# Mutating a nanobody against Leptospira LEPBI_I3462

The surface this nanobody covered on the Leptospira nucleoid-associated protein LEPBI_I3462 combined a small glycine-alanine loop, a cluster of hydrophobic side chains and several acidic and polar residues. The structures and binding effects below may be plausible, but all were computed, not measured.

Target sequence: MGIFDQMKQMREAFSQLGNIKEKQEELQKRLAQIRVTASAGAGMVEVTATADGTLTNLNINPIMFNADDKKMLEDLILSATNEVQRKAKETMAHEMKNVLGFNPSDFEGVFNQFQKDGGFPPV

Starting nanobody: EVQLVESGGGLVQPGGSLRLSCAASGFTFSDSYMSWVRQAPGKGLEWIGRINKSGSARYNPSLKSLVTISRDNSKNTLYLQMNSLRAEDTATYYCARFGPPGGGGSGHGKDYWGQGTTVTVSS

Computed backbone of the complex, before any changes:
């Protein structure tokens, strides 16, 4: 791999950066509209999130409103929240593959940067 | 590792009674909230109730008159007493520890379930 081949690969990556930015905007819009839901305690707690990880709804069965159940309720909320975030990450990976044409796991660093910055990392 | 093993299921006639047991290991049972959940054939999960570490139980209001949950911390065992059983109480009964494992951080967000024990109410 010579220096000219490396320069060619950089130019192709830069050209694809423009495509990726447009597709990133499309991806963010789709992710913000997709809802995933998880529950814990056989439905006593349900949590809904967007595929980009924003929690949008928390539903607690009123039977859990008791001072003696504070710790159990906290545990169920954590459990449902962690599960909904796992589902959201799976959905995001699926949508990223459909929109961007690559698997985020193959480019973990770039994928994490997209999540944190909402865009492609600077060059 | 958390293990929950239910027993005591079987065939019982309508109007009969049955006591289910759940042997627990792999966690500090005496510090845990424990629950019973059931699933009738072709139906969703139905929460029966939970018991806190001091032995205080709360129940699904629709089942409150039919069930009693108890625990024996010296035997690491959870119990479900069912009375006046009806055909609609035919289900697989699971004991569960909902929420994060005691003392665990990395495994939280999971409910832990036994394999279930089947109760058939039929004449």
């Amino acid at each position: 791999m010579g220096i000219f081949d490396q320069m060619k690969q950089m130019r192709e990556a830069f050209s694809q950066l423009g495509n990726i930015k447009e597709k990133q905007e499309e991806l963010q819009k789709r992710l913000a509209q997709i809802r995933v839901t998880a529950s814990a305690g056989a439905g006593m707690v349900e949590v809904t999130a967007t595929a980009d990880g924003t929690l949008t709804n928390l539903n607690i069965n009123p039977i859990m409103f008791n001072a003696d159940d504070k710790k159990m309720l906290e545990d169920l909320i954590l459990s449902a929240t962690n599960e909904v975030q796992r589902k959201a990450k799976e959905t995001m990976a699926h949508e990223m593959k459909n929109v961007l044409g690559f698997n985020p796991s193959d480019f973990e660093g770039v994928f994490n940067q997209f999540q944190k910055d909402g865009g492609f990392p600077p060059v | 590792e958390v293990q929950l093993v239910e027993s005591g299921g079987g065939l019982v006639q309508p109007g009969g009674s049955l006591r289910l047991s759940c042997a627990a290991s792999g966690f500090t049972f005496s510090d845990s909230y424990m629950s019973w959940v059931r699933q009738a054939p072709g139906k969703g999960l139905e929460w029966i109730g939970r018991i806190n570490k001091s032995g205080s139980a709360r129940y699904n209001p629709s089942l409150k008159s039919l069930v009693t949950i108890s625990r024996d911390n010296s035997k690491n065992t959870l119990y479900l007493q069912m009375n006046s059983l009806r055909a609609e109480d035919t289900a697989t009964y699971y004991c569960a520890r909902f929420g994060p494992p005691g003392g665990g951080g990395s495994g939280h967000g999971k409910d832990y379930w036994g394999q279930g024990t089947t109760v058939t109410v039929s004449s």

Numbering is sequential along each chain and follows no antibody scheme. All mutations were in the binder.

## N52→R

N52 in CDR2 had no steady contact with the target. With N52→R, the binder's predicted hold was essentially unchanged, so the starting design stayed. The arginine lay against target D68 and hydrogen-bonded to its backbone, to no evident benefit.

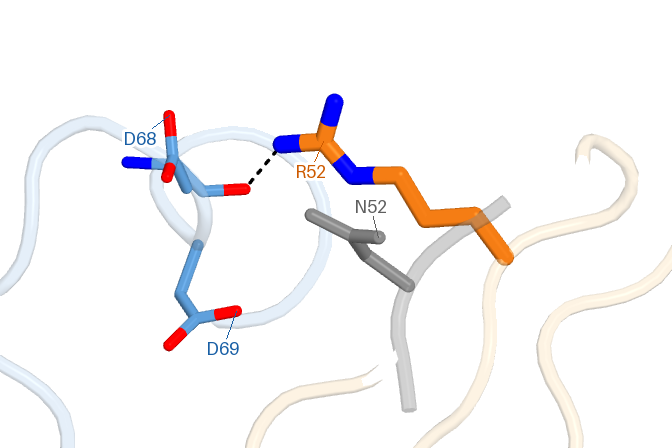
N52→R near target D68 and D69, with the old side chain gray, the new one orange and target residues blue. Throughout, dashed lines are the polar contacts of just the one model drawn; the text follows the consensus of the predictions, so the two can differ.

## R50→Y/F98→M

R50 in CDR2 formed a salt bridge with target D69 and touched target M72, while F98 in CDR3 rested on target G41 and L76. Carrying both mutations, the binder was predicted to attach more firmly, and it became the running best.

In a shifted pose, Y50 contacted target I63, M64 and D69 and hydrogen-bonded to target N66 and D69. M98 met target G41 and M64, and binder Y33 gained a hydrogen bond to target D69. Tyrosine's ring and hydroxyl probably suited this partly greasy, partly polar patch, though either mutation could have driven the gain.

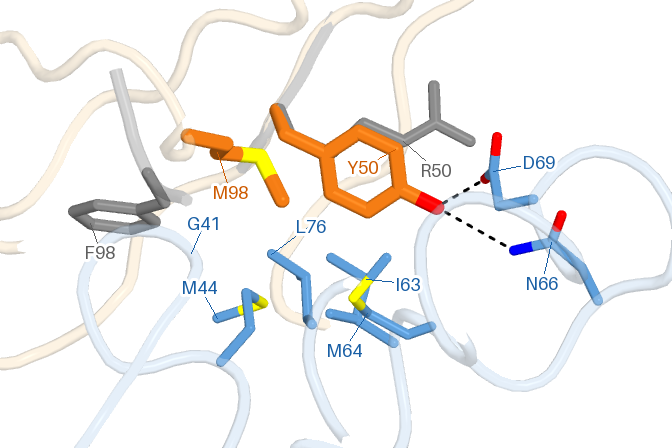
R50→Y/F98→M with target G41, M44, I63, M64, N66, D69 and L76, the old binder overlaid on the new pose.

## S106→N/H108→L

In CDR3, S106 had no lasting contact, whereas H108 touched target A40 and hydrogen-bonded to target S79. Honestly, this mutant looked like a wash in the predictions and was dropped. N106 found no partner and L108 only grazed target S79, suggesting that the histidine's contacts were dispensable.

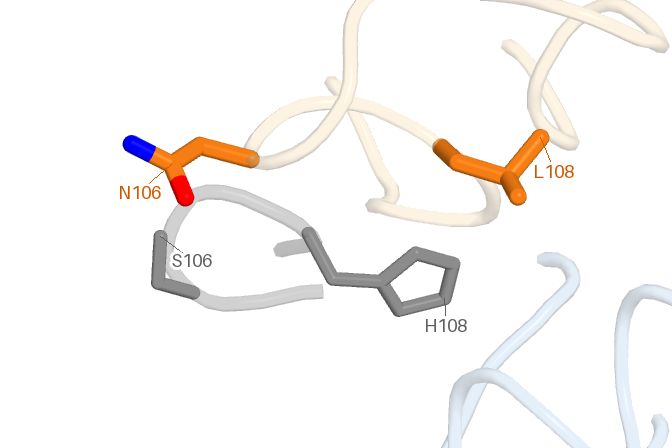
S106→N/H108→L, overlaid on the new pose, with no target residue close enough to draw.

## N52→L/G99→A

N52 just brushed target D69, and G99 in CDR3 made no consistent contact. The variant performed worse than the running best in the modelling and was discarded. L52 reached target M72 and A99 reached target L76, but the pose moved, and binder Y33 traded target D69 for D75. That rearrangement may have cost more than the hydrophobic contacts returned.

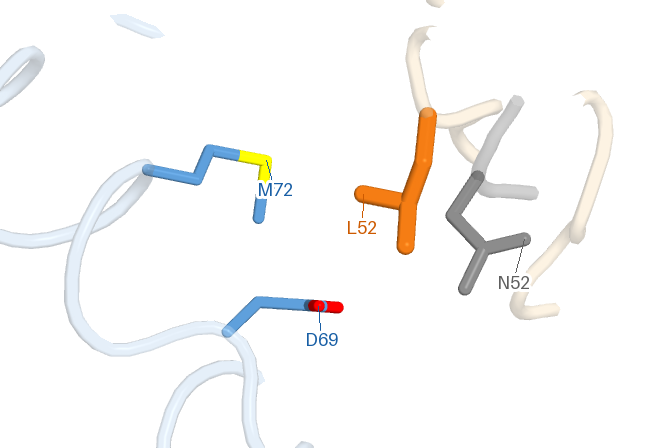
N52→L with target D69 and M72.

## G107→D/H108→D

G107 in CDR3 had no regular partner, while H108 engaged target A40 and S79. The change was predicted to be neutral for binding and was not kept. Neither aspartate settled against the target, again suggesting that this stretch contributed little.

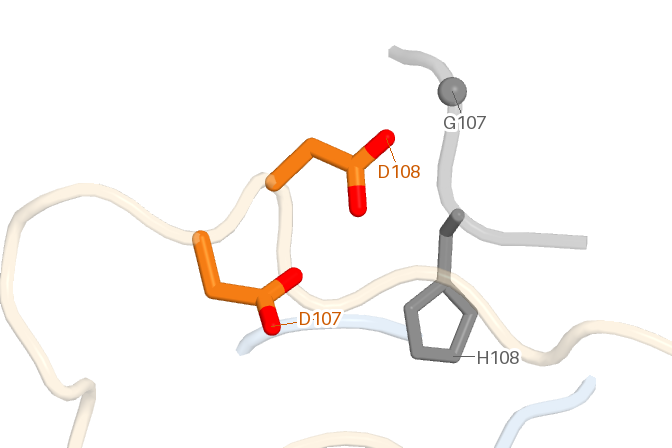
G107→D/H108→D, overlaid on the new pose, with no target residue in drawing range.

## N52→R alongside Y50 and M98

In the running best, N52 still only skimmed target D69. With N52→R, the modelled hold tightened, and the mutation was carried forward. R52 formed a salt bridge with target D69 and a hydrogen bond to target N66, while binder R58 regained a hydrogen bond to the target I63 backbone.

The same mutation had been neutral while binder R50 paired with target D69. Replacing R50 plausibly freed that carboxylate for a new positive partner.

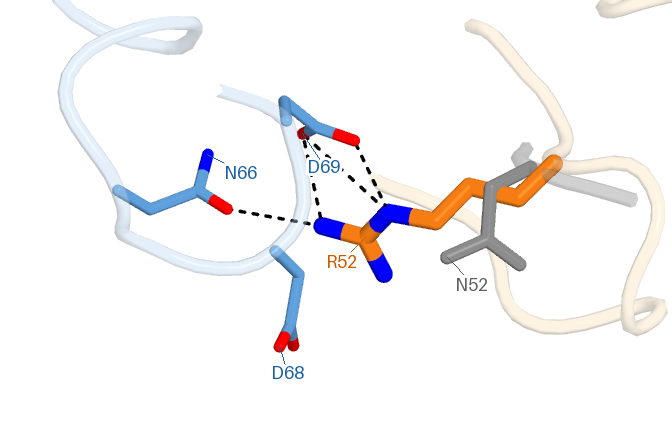
N52→R with target N66, D68 and D69.

## S106→K

S106 lacked a steady target contact. Carrying S106→K, the binder was expected to attach about as firmly, so serine stayed. The lysine also went unpartnered, which probably explained why its charge added nothing.

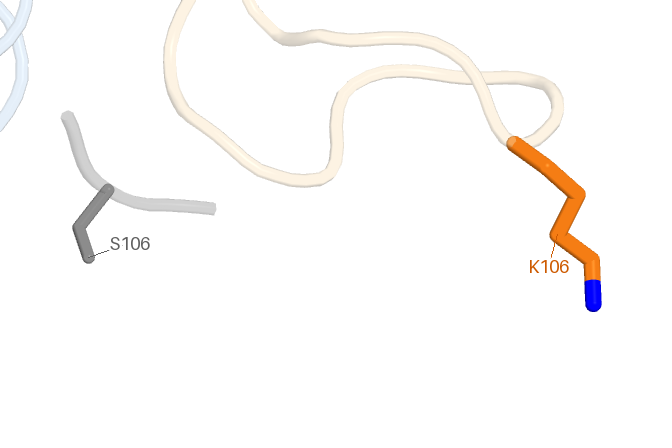
S106→K, overlaid on the new pose, with no target residue near enough to show.

## Y33→E/A96→Y

Y33 in CDR1 hydrogen-bonded to target D69 and lay against target M72, while A96 in CDR3 grazed target A42. This mutant looked like a big step backward in the predictions and was rejected.

The pose shifted, with E33 keeping target M72 but losing D69, and Y96 hydrogen-bonding to the target G41 backbone. Repulsion between carboxylates, crowding at the small target loop, or both could have been responsible.

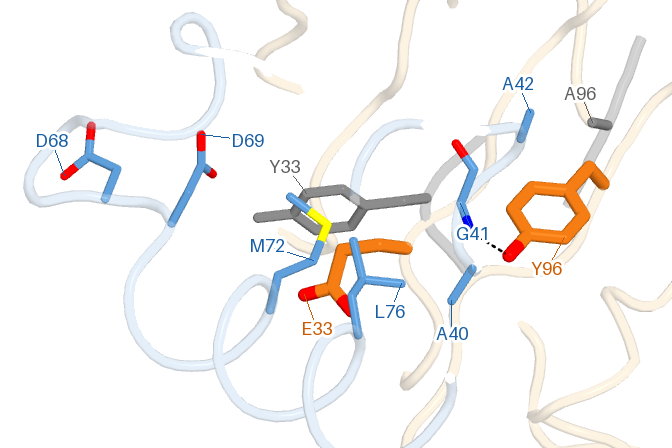
Y33→E/A96→Y with target A40, G41, A42, D68, D69, M72 and L76.

## S35→I/G109→D

S35 in CDR1 and G109 in CDR3 made only glancing contact with target A42 and S79, respectively. The variant was computed to perform better than the running best and replaced it.

I35 nestled against target A42 and M44, and D109 hydrogen-bonded to target S79. Binder M98 also reached target M44. Both new side chains seemed to fill underused space with suitable chemistry, but neither was tested alone.

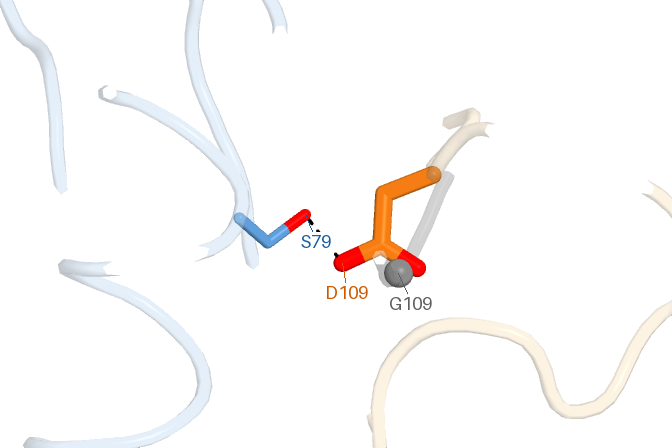
G109→D with target S79.

## Y50→R/R52→S

Y50 rested on target I63 and hydrogen-bonded to target D69, while R52 bonded to target N66 and D69. With these mutations, the predicted hold loosened sharply, and they were dropped. No reliable pose emerged, so contacts could not explain the loss.

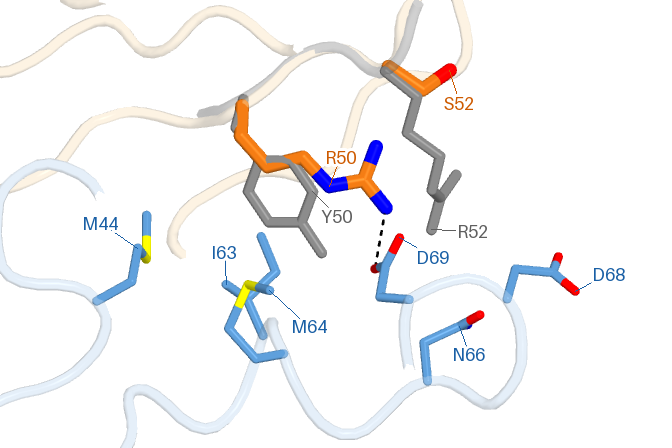
Y50→R/R52→S with target M44, I63, M64, N66, D68 and D69.

## R52→S/R58→S

R52 held target N66 and D69, and its CDR2 neighbour R58 lay along target I63 and N66. Carrying two serines there, the binder was predicted to attach far less firmly, so both arginines stayed. In the altered pose, S52 had no stable contact and S58 scarcely reached target I63. Serine was probably too short, and it lacked the charge for a salt bridge.

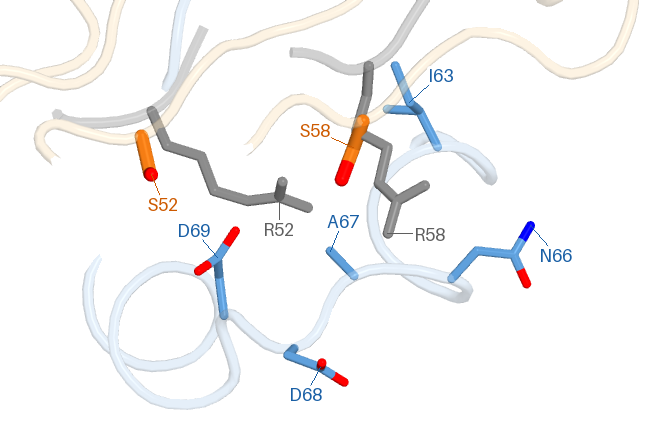
R52→S/R58→S with target I63, N66, A67, D68 and D69.

## Y50→H/P101→K

Y50 contacted target I63 and D69, and P101 in CDR3 sat on the target helix at D75, L76 and S79. In the modelling, this mutant looked like a major setback and was discarded.

H50 kept a hydrogen bond to target D69 and touched target M72, but K101 had no steady contact. The pose moved, and binder R52 lost its bond to target N66. Losing the helix packing may have mattered, though the two mutations could not be separated.

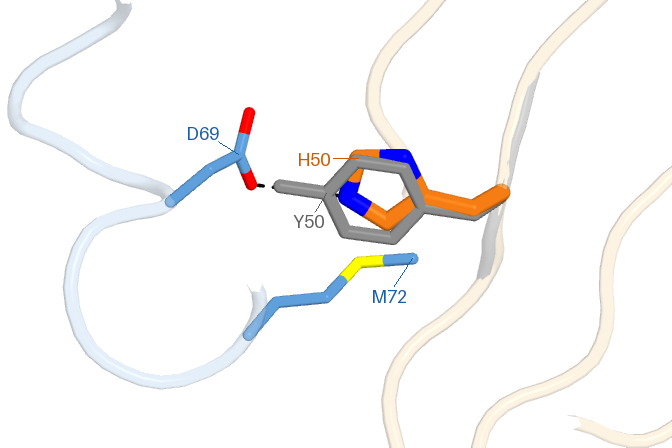
Y50→H with target D69 and M72, the old binder overlaid on the new pose.

## Y50→L/M98→S

Y50 engaged target I63 and D69, while M98 touched target G41, M44 and M64. The variant's predicted performance was on par with the running best, which stayed.

L50 met target M72, S98 hydrogen-bonded to the target G41 backbone, and binder Y33 switched from target D69 to D75. The shifted pose apparently compensated, so neither Y50 nor M98 seemed indispensable, nor was the Y33 switch necessarily harmful.

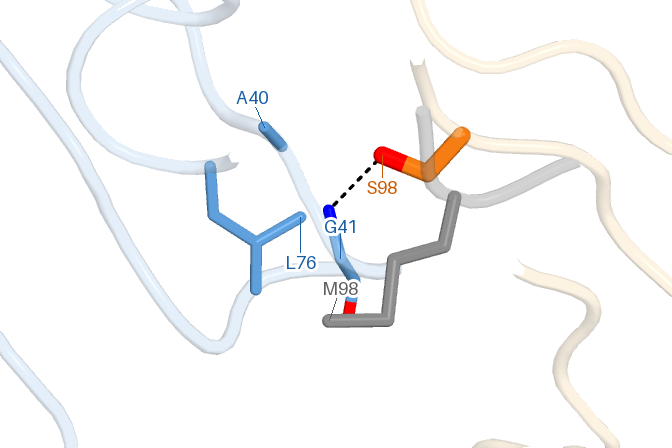
M98→S with target A40, G41 and L76, the old binder overlaid on the new pose.

## R52→K/D111→T

R52 bonded to target N66 and D69, and D111 in CDR3 hydrogen-bonded to target S39 and the target A42 backbone. The change badly hurt predicted binding and was rejected.

K52 formed salt bridges with target D68 and D69 but missed N66, while T111 merely leaned on target A42. Since the positive charge remained, the lost hydrogen bonds at either position were a likely cause.

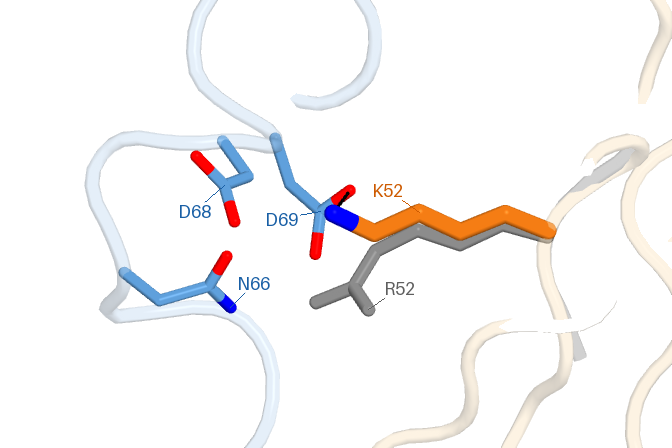
R52→K with target N66, D68 and D69.

## P101→F

P101 lay against target D75, L76 and S79. With P101→F, the computed hold was about the same, and proline was retained. The phenylalanine still covered target L76 and S79, suggesting that another nonpolar side chain could serve but extra bulk bought nothing.

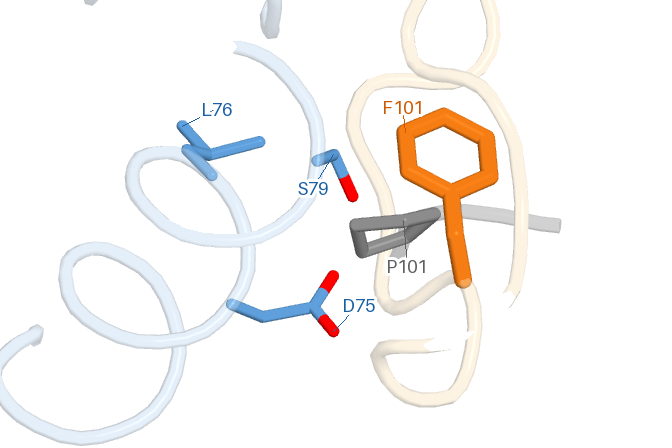
P101→F with target D75, L76 and S79.

## S35→I/R50→Y/N52→R/F98→M/G109→D

The overall best design carried these five mutations. It was predicted to be far better than the start, with moderate confidence in its modelled interface.

Final nanobody: EVQLVESGGGLVQPGGSLRLSCAASGFTFSDSYMIWVRQAPGKGLEWIGYIRKSGSARYNPSLKSLVTISRDNSKNTLYLQMNSLRAEDTATYYCARMGPPGGGGSGHDKDYWGQGTTVTVSS

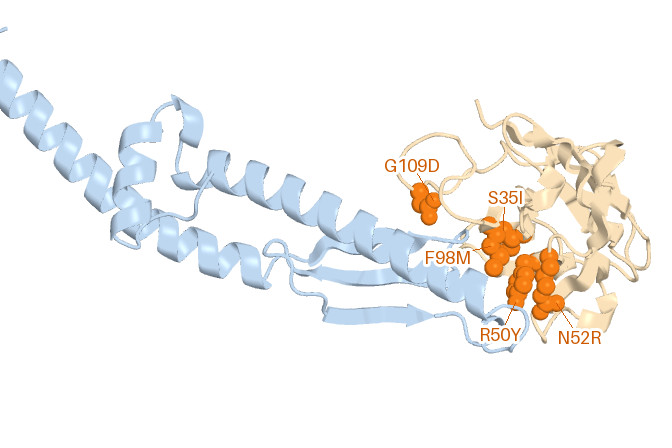
The whole final complex, target pale blue and binder pale orange, with side chains that differ from the start as orange spheres.

## What this target wants from a binder

The predictions favored surrounding target D69 with hydrogen-bond donors: tyrosines at binder 33 and 50, and an arginine at 52 that also reached target N66. They favored hydrophobic cover for target A42, M44, I63 and M64, supplied by binder I35, W47 and M98 with the long R58 side chain alongside. Leucine at 50 paired with serine at 98 was a comparable alternative. In CDR3, the preferred arrangement had a nonpolar residue at 101 against the target helix, and aspartates at 109 and 111 bonding to target S79 and S39.

Mutations at binder 106–108 made little predicted difference. The combinations to avoid were those that replaced R52 while also changing Y50, R58 or D111, along with N52→L/G99→A, Y33→E/A96→Y and Y50→H/P101→K, each tested only as a pair.